# Mutating a helical minibinder against a 2Fe-2S ferredoxin-type domain

The target is a 2Fe-2S ferredoxin-type domain-containing protein: MAKLARVDENGKIEETVEASLDEELVDQGEKLGVAFGCIDGRCGSCRFEVVEGMENLTALTKNELDAGMTKDEPYRLLCQCKIKKEGLIKIRV

The starting design is an 88-residue minibinder: NEEFEEVKKKFKKKKEFLKVLEEVYEDVKEEAEKDEKLFKLFMNFLHFLKHFGKLSKRQRERNLEWFEEKLKKRGEKFERLFEEAKKQ

Predicted starting complex, target first:
Amino acid sequence: MAKLARVDENGKIEETVEASLDEELVDQGEKLGVAFGCIDGRCGSCRFEVVEGMENLTALTKNELDAGMTKDEPYRLLCQCKIKKEGLIKIRV
Amino acid sequence: NEEFEEVKKKFKKKKEFLKVLEEVYEDVKEEAEKDEKLFKLFMNFLHFLKHFGKLSKRQRERNLEWFEEKLKKRGEKFERLFEEAKKQ
């Protein structure tokens, strides 16, 4: 089962939603409080921090790289991600 | 370009911000062939500004901090730009 959980500053889970592998995460992100100004990966509004479980997400996209993201930082754009591996992913919004 | 023209429409009453934004944009265009990464990053910033009104206050602040952090490493010209952007 794939799950996304929003955590607070201390890593405590505030809310969890179920997710499916290889599907867009826009609806799940909205449930966790992510606002989307666009969905094309250019405006940055859906950017979030991965606290745990980055390996469960698909690789950085060209759009994410163009937005200044790198493999060495824990930031992704939710509109660009899909889950490729079951498990819990902890994010900070 | 089309992104910049749309941003100018969205912020048409913010004369000082647009003046600074245009000055920085012209500088970025001059460097574009030499520094494609800078140009793409700045174009993403314009895209963010185009959608600025749709975002929550928290997301506006988070995105401004992100772009400021990423762009200020590329030149001093961005300092004034982000001082003005934070007033919006």
């Amino acid at each position: 089962m794939a799950k996304l959980a929003r955590v607070d500053e201390n890593g405590k889970i505030e809310e969890t939603v179920e997710a499916s592998l290889d599907e867009e995460l826009v609806d799940q992100g909205e449930k966790l409080g992510v606002a989307f100004g666009c969905i094309d990966g250019r405006c940055g509004s859906c950017r979030f921090e991965v606290v745990e479980g980055m390996e469960n997400l698909t690789a950085l996209t060209k759009n994410e790289l163009d937005a200044g993201m790198t493999k060495d930082e824990p930031y992704r754009l939710l509109c660009q991600c899909k889950i490729k591996k079951e498990g819990l992913i902890k994010i900070r919004v | 370009n089309e992104e910049f023209e749309e941003v100018k429409k969205k912020f048409k009453k913010k004369k000082e911000f647009l003046k600074v934004l245009e000055e920085v944009y012209e500088d970025v265009k001059e460097e574009a062939e030499k520094d494609e990464k800078l140009f793409k990053l700045f174009m993403n910033f314009l895209h963010f500004l185009k959608h600025f009104g749709k975002l929550s206050k928290r997301q506006r602040e988070r995105n401004l901090e992100w772009f400021e952090e990423k762009l200020k490493k590329r030149g001093e010209k961005f300092e004034r730009l982000f001082e003005e952007a934070k007033k919006q």

All structures here are predictions, and changes in binding come from a computational model's assessment of them, not from measurement.

The binder docks mainly through helices 3 and 4. On helix 3, K40 and L41 meet the target's helical D66 and A67, while N44, H47, F48 and H51 line its cysteine-rich loop around G37, R42 and C43. On helix 4, W66 rests against the target's R47, G68, M69 and Y75, and K70 pairs with its E73. The starting sequence is the first working design, and all mutations are in the binder.

## L55E/R62K

L55E/R62K is predicted to be neutral for binding. Loop residue L55 packs against target S45, which glutamate only grazes. On helix 4, lysine keeps one of R62's two hydrogen bonds with target R47. Both losses appear tolerable, but the working design stays unchanged.

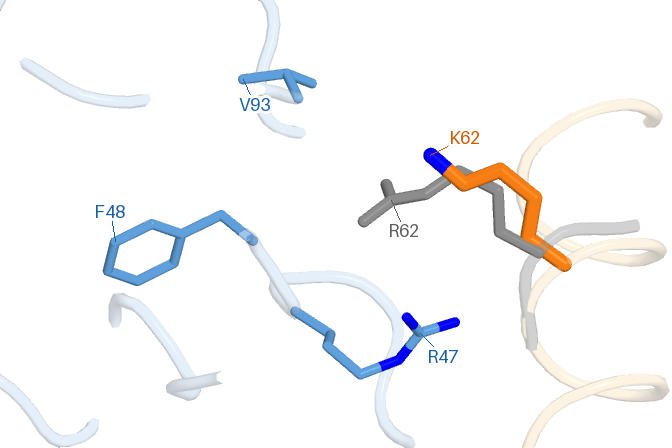
R62K near target R47, F48 and V93, with the old side chain gray, the new one orange and target residues blue. Only one of the repeated predictions is pictured each time, with dashes for its possible hydrogen bonds; some don't hold up in repeat predictions, and the text doesn't count them.

## E3R

E3R is likely a setback for predicted binding. E3, on helix 1, forms a salt bridge with target R42, and the variant has no reliable pose. Replacing that attraction with two positive charges is a plausible cause.

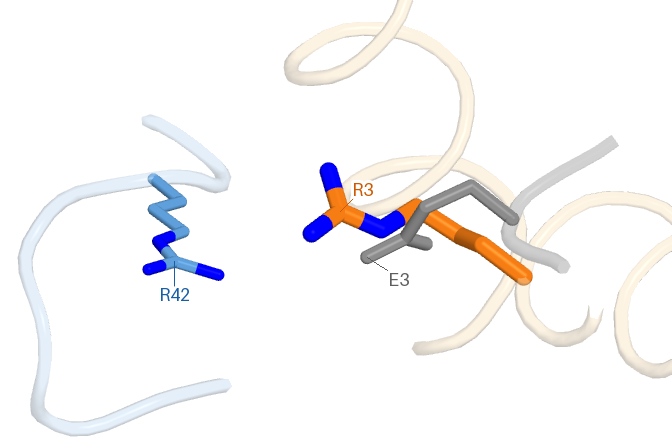
E3R beside target R42.

## F48L/N63Y/F67A

Predicted affinity is compromised by F48L/N63Y/F67A, and the docking becomes uncertain. F48 packs on target C43, F67 brushes it, and N63 hydrogen-bonds to target R47. Shrinking two aromatics while enlarging a small polar residue may spoil the fit.

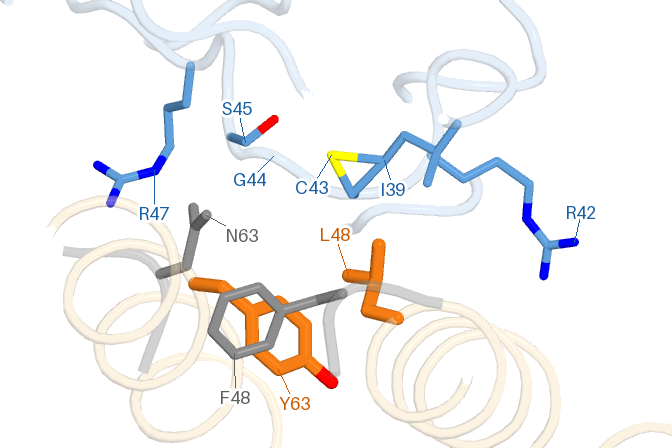
N63Y and F48L near target R42, C43, S45 and R47.

## N44W/F67Y

With N44W/F67Y, the model suggests a poorer binder than the working design and finds no dependable pose. N44 lies against target R42 and hydrogen-bonds to the backbone of target D66. Tryptophan may be too large there, though the hydroxyl added at binder position 67 could also contribute.

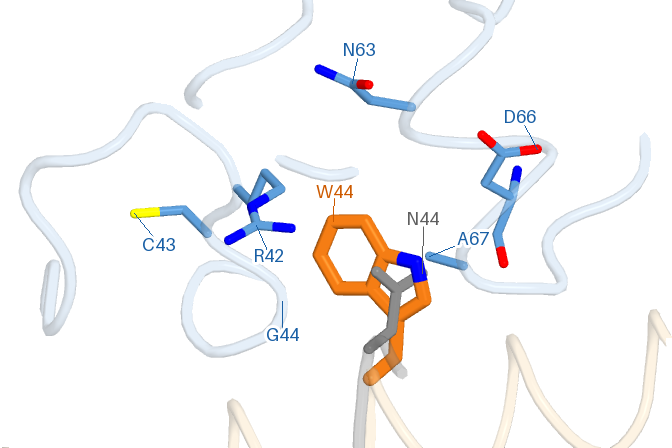
N44W among target R42, C43, D66 and A67.

## L41R/R62W/N63E

The computed affinity of L41R/R62W/N63E trails that of the working design. Arginine puts a charge where L41 touches target A67, and the other mutations replace both hydrogen-bond partners of target R47. With no settled pose, the effects cannot be separated.

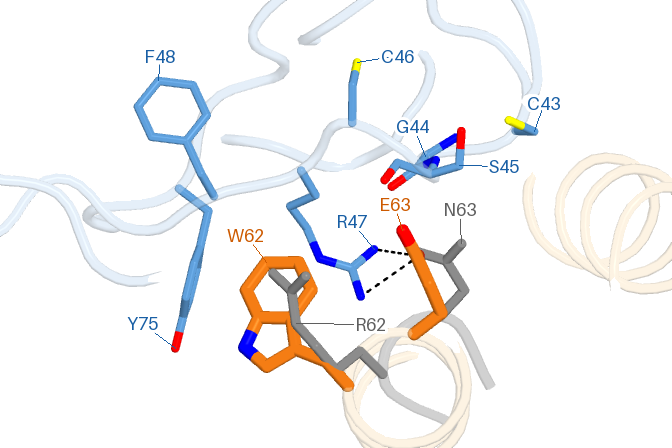
N63E and R62W near target S45, R47 and Y75.

## L18V/H51F/W66F

L18V/H51F/W66F is predicted to be unfavorable for binding, with no clear placement. L18, on helix 2, has no consistent target contact. H51 and W66 hydrogen-bond to the backbone of target G37 and A67, respectively. Phenylalanine can make neither bond and offers less surface than tryptophan, which may explain the decline.

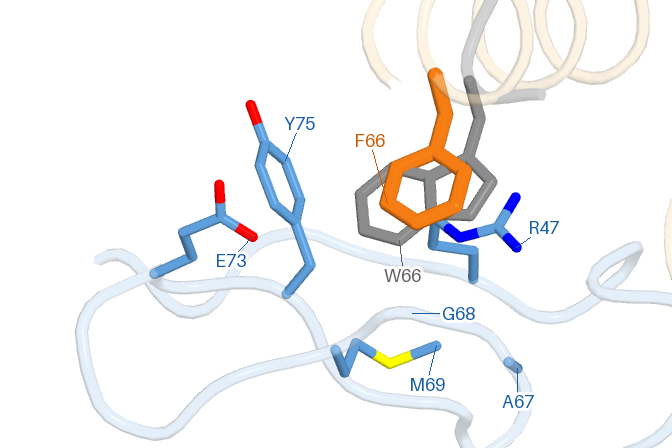
W66F among target R47, G68, M69 and Y75.

## R62D/W66N

R62D/W66N is likely a step backward in the model, which cannot place it reliably. Aspartate is much shorter than R62, which reaches the backbone of target R47. Asparagine probably cannot cover the patch that W66 fills.

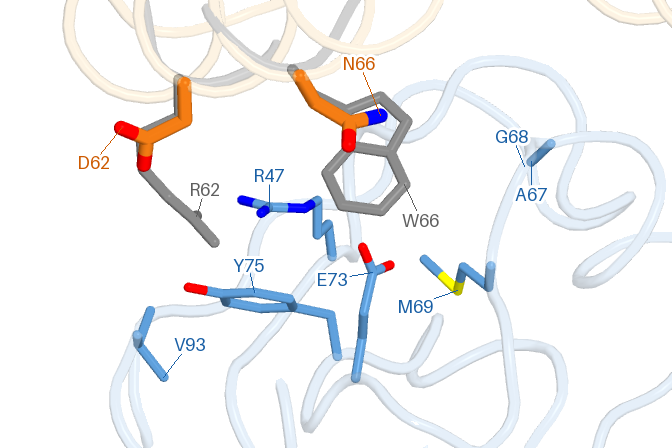
W66N and R62D near target R47, M69, Y75 and V93.

## L41D/L55F/R62V

Expected affinity falls with L41D/L55F/R62V, and the pose is unresolved. Aspartate replaces a nonpolar contact with target A67 and may be repelled by the neighboring D66. Phenylalanine adds bulk by target S45, and valine's side chain cannot hydrogen-bond to target R47. Any of these could matter.

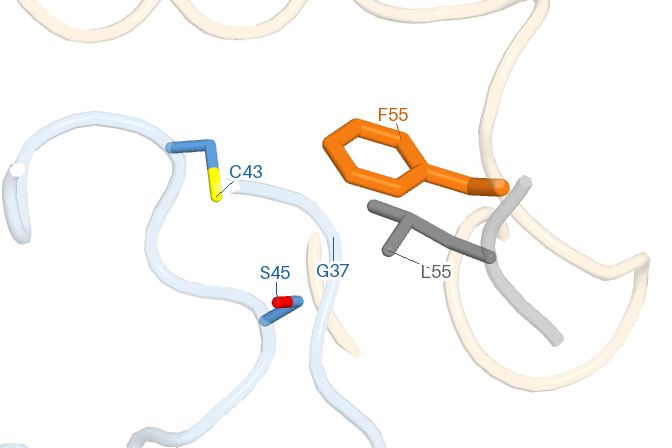
L55F near target G37, C43 and S45.

## K40F/H51K/W66F

K40F/H51K/W66F likely makes a poorer binder than the working design, again without a convincing predicted pose. It removes K40's salt bridge to target D66, takes away the ring lying on target G37, and shrinks W66. All three variants replacing that tryptophan lose ground, though none tests it alone.

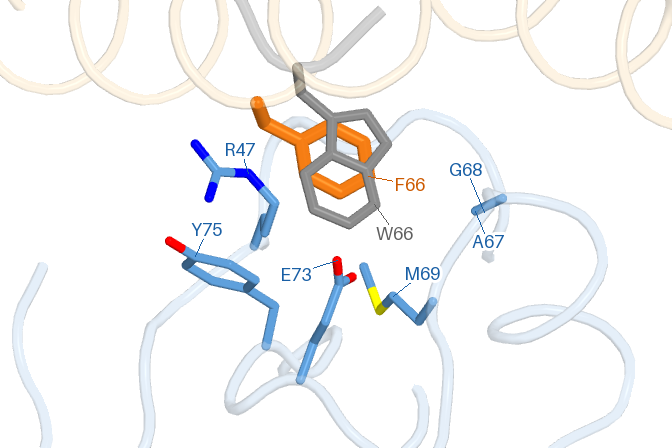
W66F facing target R47, A67, M69 and Y75.

## R58M/N63M

The modelled affinity of R58M/N63M falls short of the working design's, and its placement is uncertain. On helix 4, R58 hydrogen-bonds to the backbone of target V93, and N63 to target R47. Methionine is a poor substitute in either polar role.

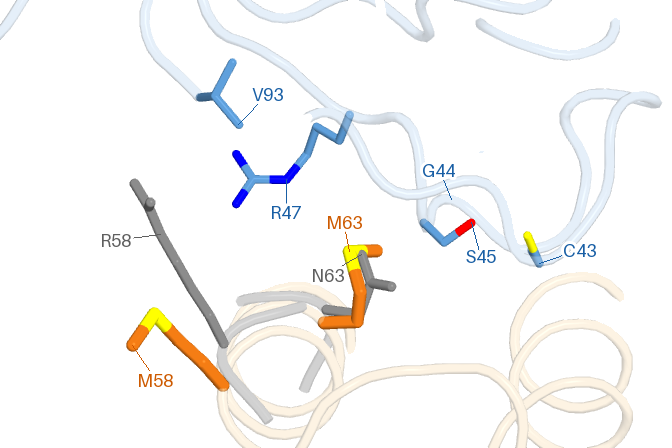
N63M and R58M near target G44, R47 and V93.

## H47M/F67R

H47M/F67R is predicted to be strongly favorable for binding and becomes the working design. Methionine gives up H47's hydrogen bond to target D40 but still packs on the target's R42 and C43. Where F67 only brushed C43, arginine hydrogen-bonds to its backbone.

Binder N44 trades its old contacts for a hydrogen bond to the target's R42 backbone and packing on its C43 and A67. E3's salt bridge disappears, so it is evidently dispensable here. Flexible packing and a long hydrogen-bond donor seem to suit this loop, but neither mutation can be credited alone.

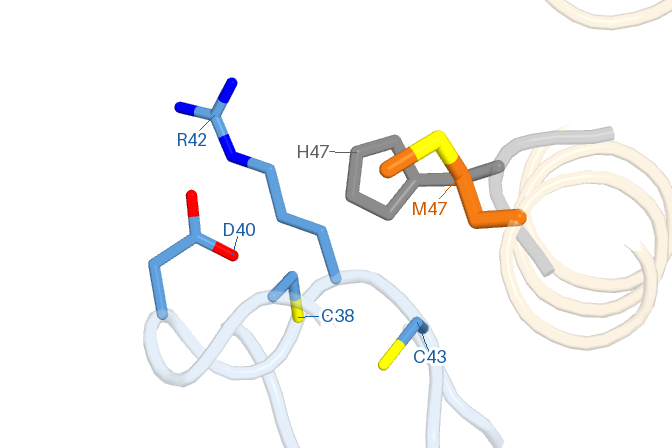
H47M beside target C38, D40, R42 and C43.

## L41I/F48L/L55K

L41I/F48L/L55K is likely a major setback, leaving no trustworthy modelled pose. In the working design, L41 packs on target A67, F48 lightly touches target C43 and S45, and L55 now packs on target A35. Losing the ring or charging that nonpolar loop contact could be costly, but the contacts do not single out a cause.

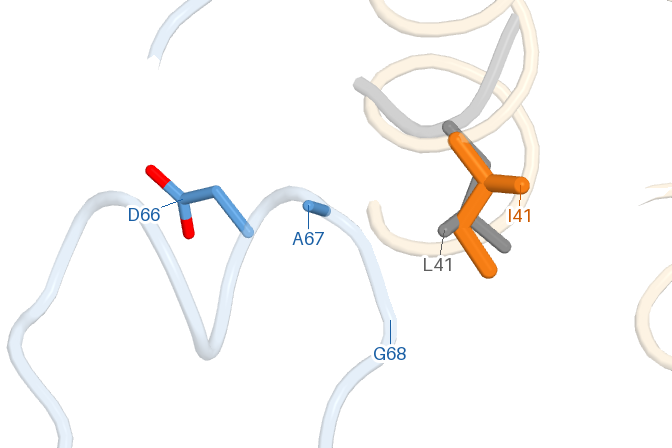
L41I near target D66, A67 and G68.

## F48Y/R58H/K70S

Predicted affinity is compromised by F48Y/R58H/K70S. Tyrosine makes the same slight contacts as F48. Histidine just grazes target V93, where R58 no longer has a steady contact. Serine loses K70's salt bridge to target E73 and hydrogen bond to the G68 backbone. That is the likeliest cost, despite new packing of binder W66 on target G44.

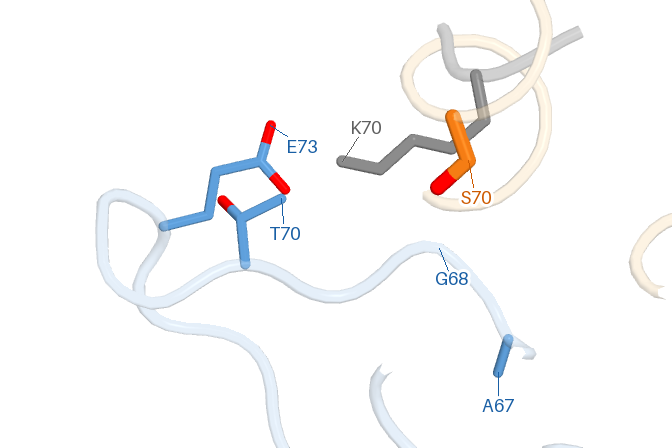
K70S near target A67, G68 and E73.

## K40R/K70R

K40R/K70R is expected to give a poorer binder than the working design. The arginines keep the salt bridges to target D66 and E73 and the bond to its G68 backbone, and R40 avoids the close approach to target K62. Binder Q59 shifts from target G33 to A35, and L55 gains target S45. These contacts do not explain the decline.

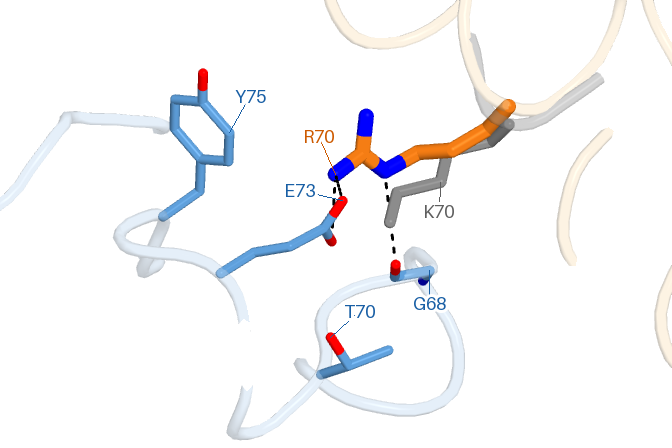
K70R near target G68, E73 and Y75.

## L41I

The predicted affinity conferred by L41I exceeds that of the working design, and the mutation is carried forward. Leucine packs on target A67, whereas isoleucine packs on G68 and forms a backbone-to-backbone hydrogen bond with target D66. Binder W66 also gains a hydrogen bond to target E73. The branched side chain may seat helix 3 more snugly. This result points to F48L, L55K or the combination as the problem in L41I/F48L/L55K.

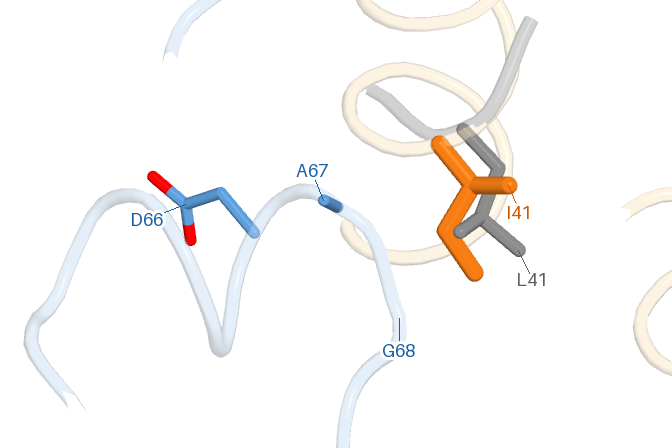
L41I against target D66, A67 and G68.

## K40R/I41K/F48Y

K40R/I41K/F48Y is predicted to be strongly unfavorable for binding. R40 and Y48 reproduce the old contacts, and K41 keeps isoleucine's while adding target A67. Binder W66 loses its bond to target E73. So little change hardly explains so large a drop, though partly burying the lysine's charge may contribute. K40R and F48Y also appear in earlier variants that lost ground.

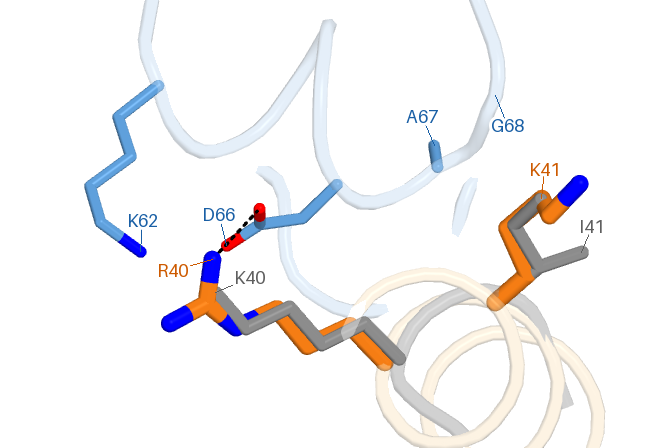
I41K and K40R near target K62, D66, A67 and G68.

## F4L/H51Y/S56P

F4L/H51Y/S56P is likely an improvement in predicted binding and becomes the working design. Position 4, on helix 1, has no steady target contact with either residue. Tyrosine extends H51's packing on target G37 and C43 to C38. Proline packs on target A35, where S56 had no lasting contact, and may stiffen the binder's loop. Binder Q59 leaves target G33 and V93 to hydrogen-bond with the backbone of A35 and S45. Broader coverage of the target loop plausibly helps, though no mutation is isolated.

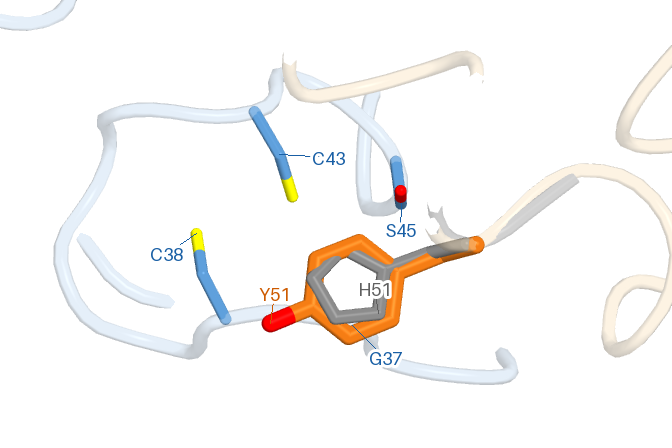
H51Y against target G37, C38, C43 and S45.

## The resulting design

The best design carries F4L/L41I/H47M/H51Y/S56P/F67R: NEELEEVKKKFKKKKEFLKVLEEVYEDVKEEAEKDEKLFKIFMNFLMFLKYFGKLPKRQRERNLEWREEKLKKRGEKFERLFEEAKKQ

Its modelled interface is confident, and it is predicted to bind far better than the starting design.

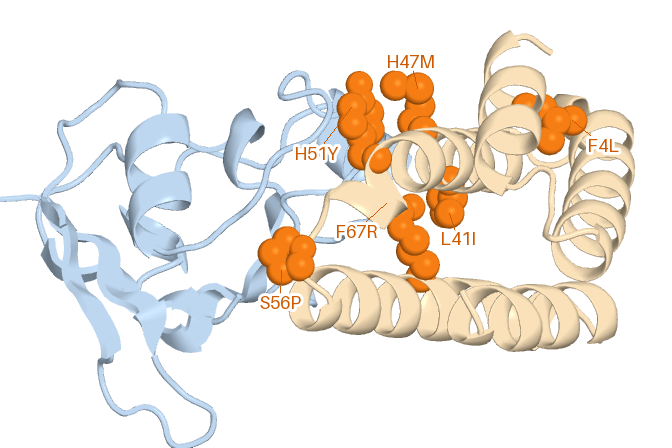
The final complex, with the target pale blue, the binder pale orange and the mutated side chains as orange spheres.

## What the target wants

The predictions favor covering the target's A35–S45 loop with uncharged packing residues: the binder's M47, Y51, L55 and P56. Hydrogen-bond donors at binder N44, Q59, N63 and R67 engage the same loop's backbone.

Toward the target's D66–Y75 stretch, they favor isoleucine at binder position 41, a broad tryptophan at 66, and lysines at 40 and 70 to pair with target D66 and E73. Binder R62 finishes on target E9 and V93, though lysine was tolerated there in the starting design.

The predictions discourage charge at binder position 41, bulk at 44, smaller residues at 48, 66 or 70, and swapping both interface lysines for arginine. These cautions rest on combined mutations, so they are less certain than the modelled gain from L41I alone.